A nanobody against a bacterial ADP-ribosyl hydrolase

A phenylalanine on a loop of the target, close to a short helix and several strands, offered a broad aromatic face to an approaching binder. The target was a gammaproteobacterial ADP-ribosyl-(dinitrogen reductase) hydrolase, possibly just one domain of it, and the binder was a nanobody of 122 residues. All structures and binding outcomes described here were computed, and none was measured.

Target sequence: MGLKCSPQVKQKLAQRHGVSLEEVQECIANRTGKFLEDMREDHKSDPPTQWFIAETDSGRQLKIVFILKDGDVVVKTAYVPNEDEKRIYIKYA

Starting nanobody: EVQLQASGGGLVQAGGSLRLSCAASGSNFTILASAWYRQSPGKERELVAKSFAGITKYADSVKGRFTISNDAAKNTVDLQMNSLKPEDTAVYYCNADVQRRIGSYYGLPDVWGQGTQVTVSS

Folding the sequences together gives this model.
Amino acid sequence: MGLKCSPQVKQKLAQRHGVSLEEVQECIANRTGKFLEDMREDHKSDPPTQWFIAETDSGRQLKIVFILKDGDVVVKTAYVPNEDEKRIYIKYA
Amino acid sequence: EVQLQASGGGLVQAGGSLRLSCAASGSNFTILASAWYRQSPGKERELVAKSFAGITKYADSVKGRFTISNDAAKNTVDLQMNSLKPEDTAVYYCNADVQRRIGSYYGLPDVWGQGTQVTVSS
Repeated sequence: MGLKCSPQVKQKLAQRHGVSLEEVQECIANRTGKFLEDMREDHKSDPPTQWFIAETDSGRQLKIVFILKDGDVVVKTAYVPNEDEKRIYIKYA
Repeated sequence: EVQLQASGGGLVQAGGSLRLSCAASGSNFTILASAWYRQSPGKERELVAKSFAGITKYADSVKGRFTISNDAAKNTVDLQMNSLKPEDTAVYYCNADVQRRIGSYYGLPDVWGQGTQVTVSS
């Protein structure tokens, strides 16, 4: 099981969110909470998307969104979570 | 239901090696993330090694000596322990976060195995 991130997603992370793949990898390494499933009606998928919130090595808090596909973790997006997302994660994760 | 079973513990002399294995069983699951913890008498359980998406992290006390690895075909999570020290004596526990194909509910991400005793003699 490895980490996959398409060139298109990598570009989106950098351009739209100011997030590097290195920061995603740091959040993966630093994760202490659980995984949550995206239950929003307009974001349902097969396989389902999952997410977590963790910190980079510098303390930057990011939400990492991924799917499991063909035995790999595929990054869908990553960004600084809003206060609602942080609250949901603390409550349920 | 997913269950974990840890094995491979035992008595070994300092400087020796052991390989712990954690076998996952059940139906319609995938291991997302895995970890090994250990607990000595009178101490709190501490993280030894963890792995998610091929990214690993180790406790400072075991870096360079222990290696966590996964075998997706066998549904096992292994901990190779080299250059063992008496301070590594503990009960070792495996832990895994799983995704089920039918879905998962909020707030139940992980499963724990029973511990396996590792004793390192001087």

Residues are numbered sequentially along each chain, without an antibody numbering scheme. The loop phenylalanine, target Phe35, met Leu32 and Ala33 of the binder's CDR1, Phe52 of CDR2 and Asp97 of CDR3. Binder Phe52 also lay in a hydrophobic pocket lined by the target's Ile28, Phe66, Val73 and its own Phe52. Each round applied edits to the binder that was best so far, called the incumbent.

Round 1 put asparagine in place of Thr30 and isoleucine in place of Leu32. Predicted affinity was essentially unchanged, and the starting design remained the incumbent. Asn30 only grazed target Leu68, where threonine had rested, while Ile32 kept target Phe35 and Leu68 and added Phe66. One aliphatic side chain apparently served much like another on this nonpolar patch.

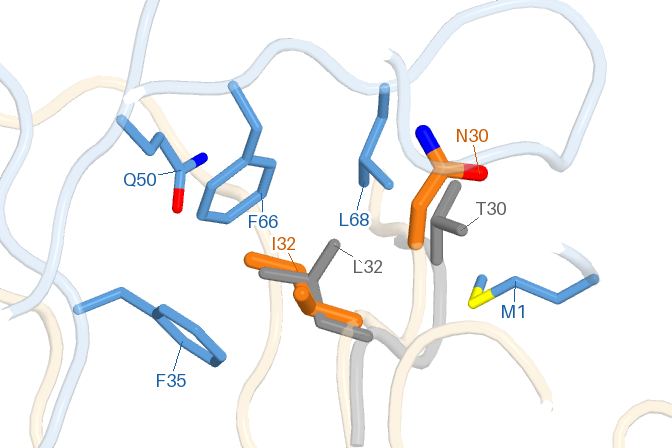
Isoleucine for Leu32 and asparagine for Thr30 near target Phe35, Phe66 and Leu68, with old side chains gray, new ones orange and target residues blue. In every panel, a dashed line is a polar contact in that particular model; the description keeps to bonds found in a majority of the models.

Round 2 tried tyrosine in place of Phe52 and glutamate in place of Gly54. The modelled interaction got much weaker. No reliable complex emerged, so contacts could not be compared. A hydroxyl in the hydrophobic pocket might have been costly, as might a side chain where glycine's backbone had bonded to target Met1.

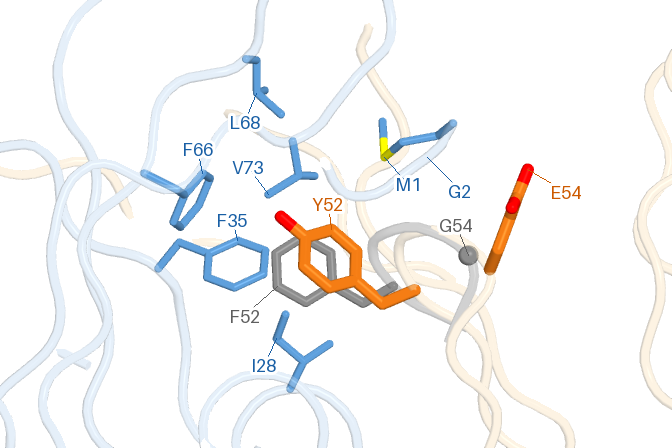
Tyrosine for Phe52 and glutamate for Gly54, with target Met1, Ile28, Phe35 and Val73.

In round 3, with aspartate in place of Phe52 and leucine in place of CDR3's Tyr106, predicted affinity fell sharply. The binder's position was again uncertain. Tyr106 had scarcely met the target, so the likelier difficulty was burying a carboxylate among nonpolar side chains.

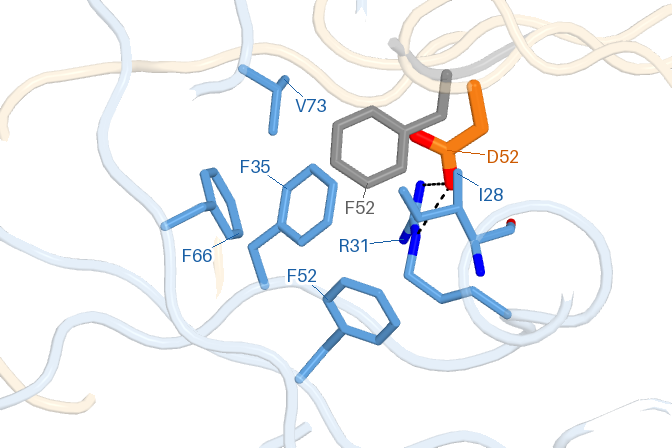
Aspartate for Phe52, with target Ile28, Phe35, Phe66 and Val73.

Round 4 combined valine in place of Phe52 with alanine in place of Ser104, and was computed to be strongly unfavorable. Valine retained target Ile28 and Phe35 but fell short of Phe52, Phe66 and Val73. Its neighbor Ala53 lost a backbone hydrogen bond to target Leu3, while position 104 stayed peripheral. Hydrophobicity without reach seemed insufficient.

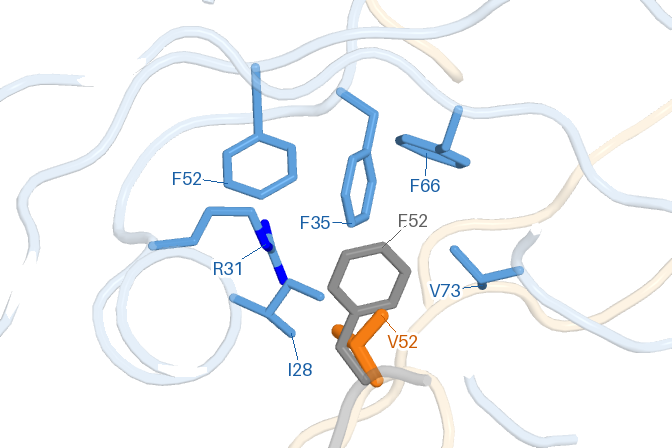
Valine for Phe52, with target Ile28, Phe35, Phe66 and Val73.

Round 5 introduced tyrosine in place of Leu32 and serine in place of Ala53. Predicted affinity was far lower. Tyr32 kept target Phe35 and Leu68, reached Met1 and hydrogen-bonded to Gln50. However, Ser53 lacked the backbone bond to target Leu3, and binder Thr30 left Leu68. The larger ring may have nudged the loops out of position.

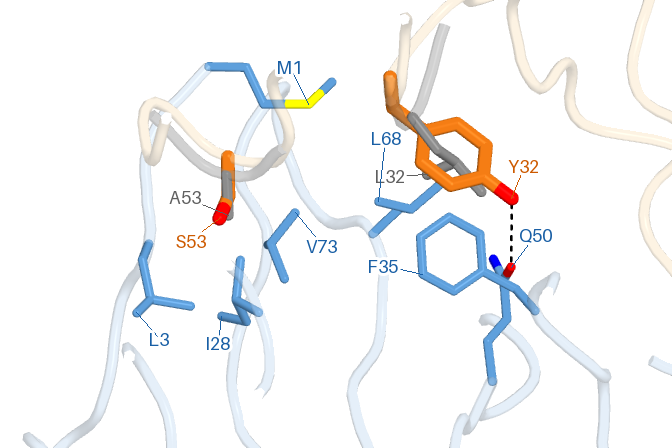
Tyrosine for Leu32 and serine for Ala53, with target Leu3, Phe35, Gln50 and Leu68.

With leucine in place of Ala33 and histidine in place of Ser104, round 6 underperformed in silico. Alanine had sat against target Phe35, whereas leucine made no lasting contact, and His104 merely brushed target Met39. Binder Thr30 and Gln99 both came away from target Leu68, suggesting that position 33 had little room for bulk.

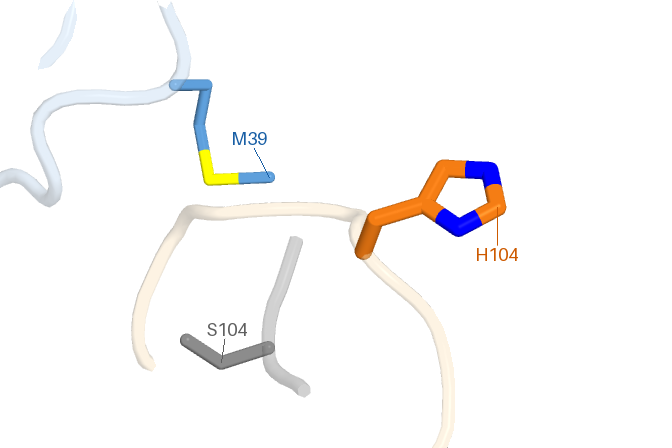
Histidine for Ser104 near target Met39, with the old binder laid onto the new pose.

Round 7 paired valine in place of Phe52 with threonine in place of Tyr106, and predicted affinity decreased. Within the pocket, valine again reached only target Ile28 and Phe35, and the backbone bond to target Leu3 disappeared. Thr106 stayed marginal. New contacts from binder Tyr105 to target Arg40 and binder Leu108 to Phe35 evidently did not compensate.

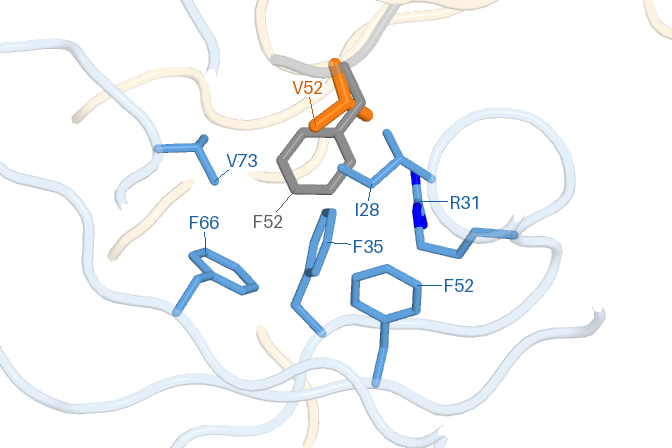
Valine for Phe52, with target Ile28, Phe35, Phe52 and Val73.

Round 8 placed leucine at Gly107 and glutamate at Pro109, leaving the modelled interaction about as strong as before. The old residues had hardly touched the target, and the new ones held no contact. Binder Tyr106, Leu108 and Asp110 settled against target Pro48, Gln50 and Lys34, respectively, without apparent benefit. The incumbent stayed.

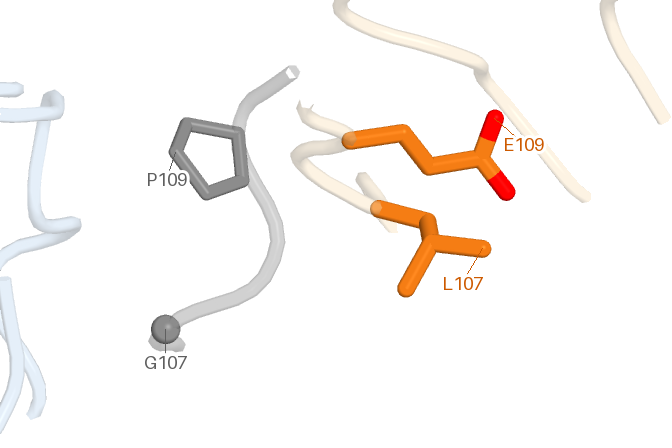
Leucine for Gly107 and glutamate for Pro109, with the old binder laid onto the new pose and no target residue near enough to draw.

In round 9, glutamine in place of both Ala33 and Ile55 was computed to be highly unfavorable. Gln33 exchanged target Phe35 for a hydrogen bond to Arg31. Gln55 still lay along the helix at target Gln25, Ile28 and Ala29, though with a more polar surface. Binder Phe52 lost target Phe66 and Ala53 lost Leu3, suggesting that CDR2 had been unseated.

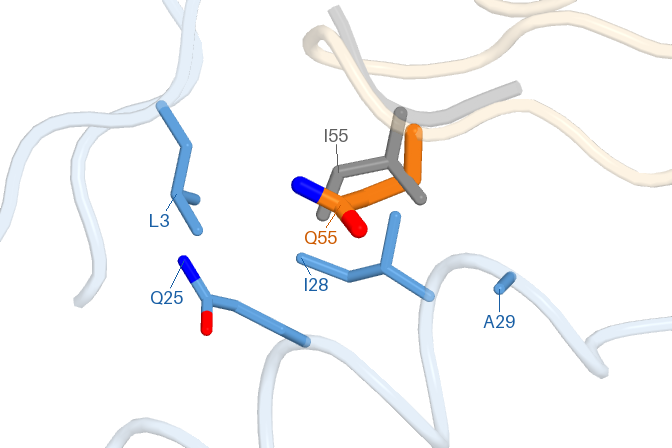
Glutamine for Ile55, with target Leu3, Gln25, Ile28 and Ala29.

Round 10 used tryptophan in place of Phe52 and phenylalanine in place of Tyr106. Predicted affinity dropped steeply. Tryptophan kept the pocket contacts and added target Arg31, while Phe106 met target Leu36. Yet binder Thr30 lost target Leu68, Ala33 lost Phe35, and Lys50 lost its hydrogen bond to the Ala29 backbone. The indole may have propped the surfaces apart.

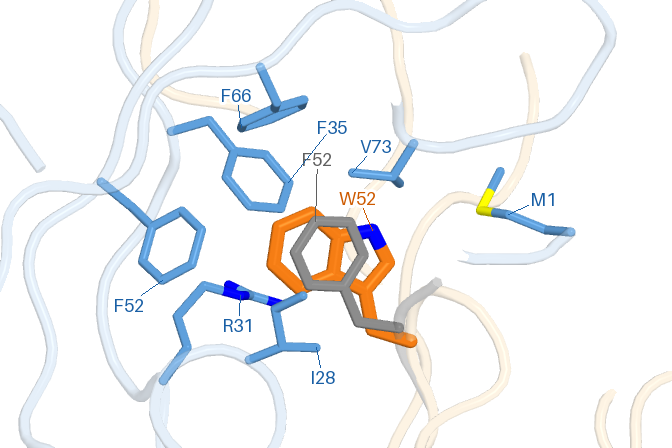
Tryptophan for Phe52, with target Ile28, Arg31, Phe35 and Phe66.

Round 11, with isoleucine in place of Ala33 and tryptophan in place of Lys50, badly underperformed in silico. The complex could not be modelled with confidence. Lysine had hydrogen-bonded to the backbone of target Ala29 and Arg31, a role poorly suited to a rigid indole, and isoleucine may have crowded target Phe35.

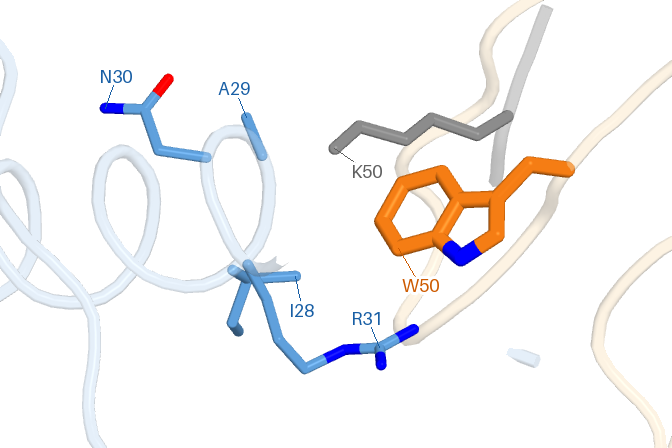
Tryptophan for Lys50, with target Ala29, Asn30 and Arg31.

Round 12 brought valine in place of Phe52 together with threonine in place of Lys57. The modelled interaction became far weaker. Thr57 traded lysine's hydrogen bond to target Asn30 for one to the Ala29 backbone. Valine again missed target Phe66 and Val73, and its recurrence alongside different edits implicated an underfilled pocket.

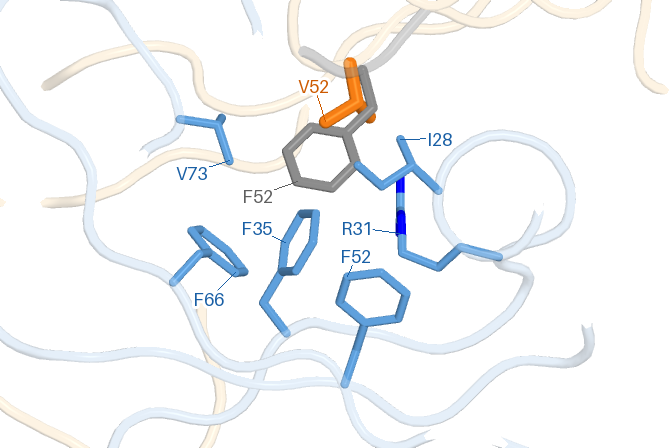
Valine for Phe52, with target Ile28, Phe35, Phe66 and Val73.

For round 13, tyrosine in place of Phe52 and threonine in place of Gly107 gave a much lower predicted affinity. Tyrosine occupied the pocket but lost target Phe66, and Thr107 had no stable partner. The ring's added hydroxyl was plausibly too polar or too long for the space.

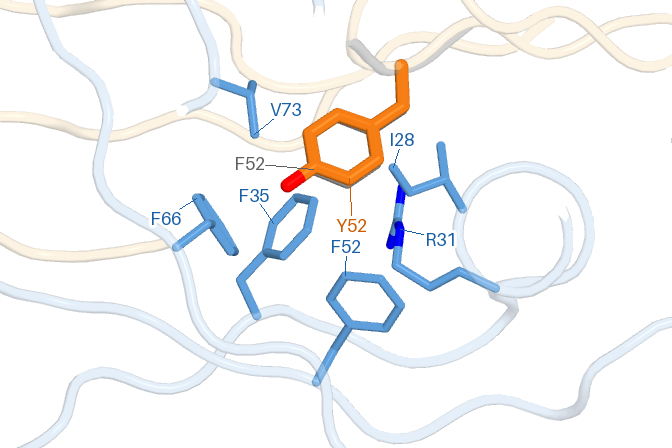
Tyrosine for Phe52, with target Ile28, Phe35, Phe66 and Val73.

Round 14 tested proline in place of Ala53 and asparagine in place of Gly107. Predicted affinity decreased greatly, and no dependable binding geometry was found. Proline has no amide hydrogen and restricts the backbone, either of which could have disrupted the pairing with target Leu3.

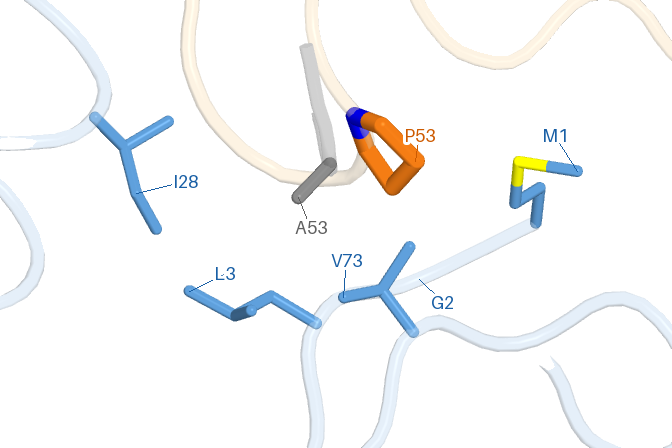
Proline for Ala53, with target Gly2, Leu3 and Val73.

Round 15 joined tyrosine in place of Phe52 to leucine in place of Gln99, a pair computed to be very unfavorable. The binder's placement was too uncertain to read. Gln99 had leaned on target Leu68 and its replacement may have mattered, but tyrosine at 52 had now fared poorly with every accompanying edit.

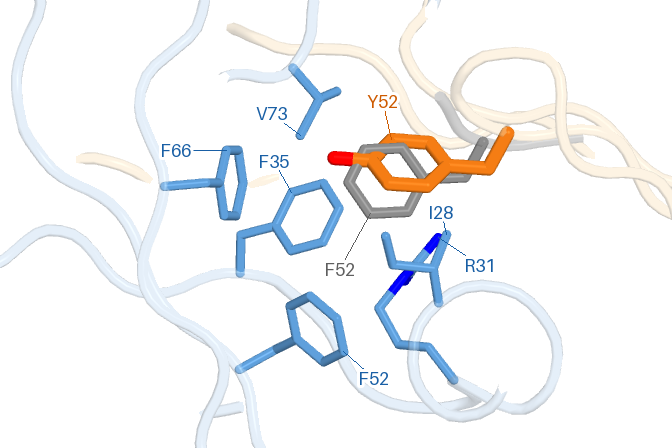
Tyrosine for Phe52, with target Arg31, Phe35, Phe52 and Phe66.

In round 16, arginine in place of both Leu32 and Gly54 weakened the modelled interaction. Arg32 kept target Phe35 and Leu68 and hydrogen-bonded to Gln50, while Arg54 preserved the backbone bond to target Met1. As with tyrosine at 32, however, binder Thr30 left target Leu68 and Ala53 lost its bond to Leu3. Reaching Gln50 from here seemed a poor trade.

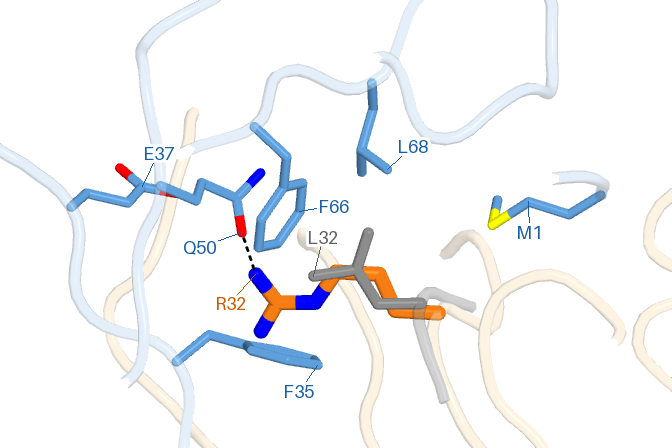
Arginine for Leu32, with target Phe35, Gln50, Phe66 and Leu68.

Round 17 put methionine in place of Phe52 and tyrosine in place of Gly107. Predicted affinity increased, and this design became the incumbent. Methionine gave up target Phe52 but held Ile28, Phe35, Phe66 and Val73, probably because its flexible, nonpolar chain could reach deep without crowding. Binder Gly54 lost its bond to target Met1. Tyr107 made no sustained contact, but neighboring Tyr106 now lay on target Pro48 and hydrogen-bonded to Asp46. Either edit, or both, could have been responsible.

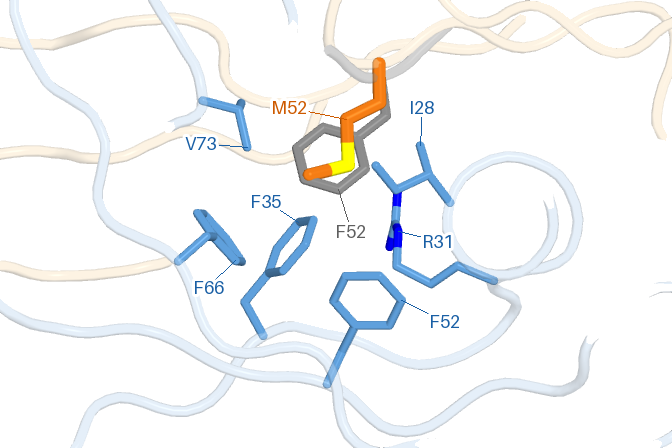
Methionine for Phe52, with target Ile28, Phe35, Phe66 and Val73.

Round 18 tried glycine in place of Asp97 and leucine in place of Tyr106. It underperformed the new incumbent in silico and was discarded. Glycine forfeited a salt bridge to target Arg31 and most of the contact with Phe35. Leucine touched target Glu37, Pro48 and Gln50 but could not hydrogen-bond to Asp46. Both polar losses probably counted, though their shares were unresolved.

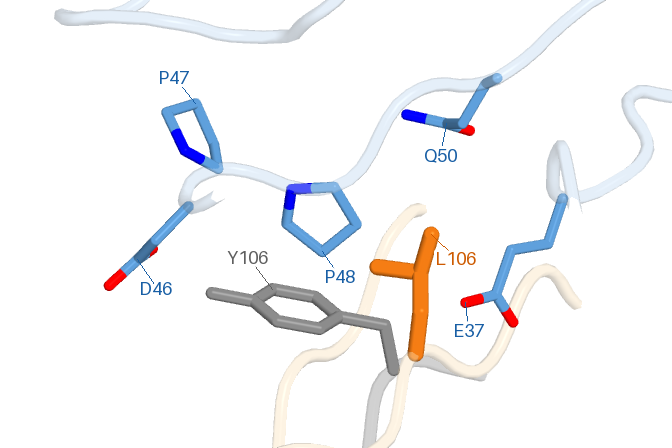
Leucine for Tyr106, with target Glu37, Asp46, Pro48 and Gln50.

Round 19 introduced lysine in place of Tyr105 and asparagine in place of Asp110. Predicted affinity was higher, and both edits were kept. Neither side chain at 105 engaged the target steadily, and Asn110 gave up aspartate's salt bridge to target Lys34. These contacts did not explain the gain.

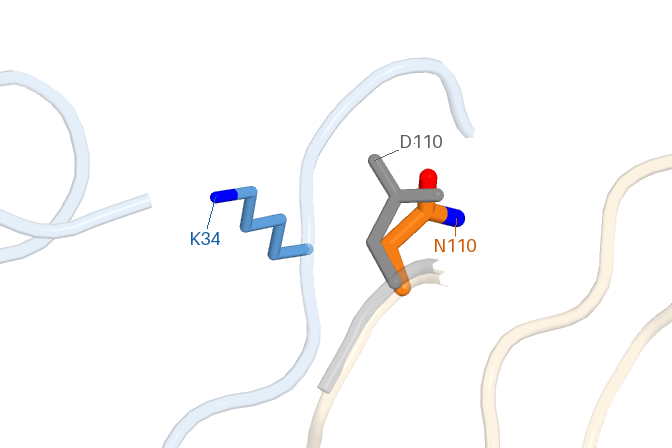
Asparagine for Asp110, with target Lys34.

This design, carrying Met52, Lys105, Tyr107 and Asn110, was the best overall. It had a confidently modelled interface and far outperformed the starting nanobody in silico.

Final nanobody: EVQLQASGGGLVQAGGSLRLSCAASGSNFTILASAWYRQSPGKERELVAKSMAGITKYADSVKGRFTISNDAAKNTVDLQMNSLKPEDTAVYYCNADVQRRIGSKYYLPNVWGQGTQVTVSS

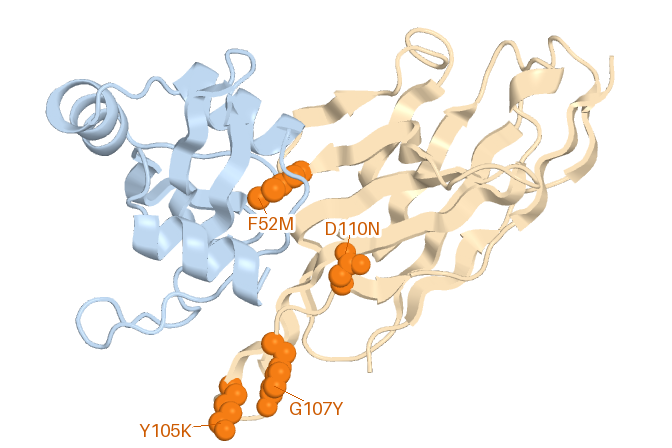
The whole final complex, with the target pale blue, the binder pale orange and side chains that differ from the start as orange spheres.

Because edits came in pairs, the target's preferences remain inferences. The predictions favored a nonpolar side chain at binder position 52 that reached target Ile28, Phe35, Phe66 and Val73, with methionine in the best design and phenylalanine workable. Around target Phe35 they favored leucine or isoleucine at 32 and a small alanine at 33. Along the target's N-terminus and helix, they favored keeping binder Ala53 paired with Leu3 and Ile55 against Ile28.

At the polar rim, the favored design kept binder Lys50 bonded to the target's Arg31 backbone, Lys57 to Asn30, Asp97 to the Arg31 side chain, Gln99 to Gln50 and Tyr106 to Asp46. Binder Leu108 covered target Phe35 and Leu36, while positions 105, 107 and 110 needed no steady contact. The predictions argued against short, charged, hydroxyl-bearing or oversized residues at 52, bulk at 33, proline at 53, and long polar side chains at 32 whose new hydrogen bonds came at the expense of existing contacts.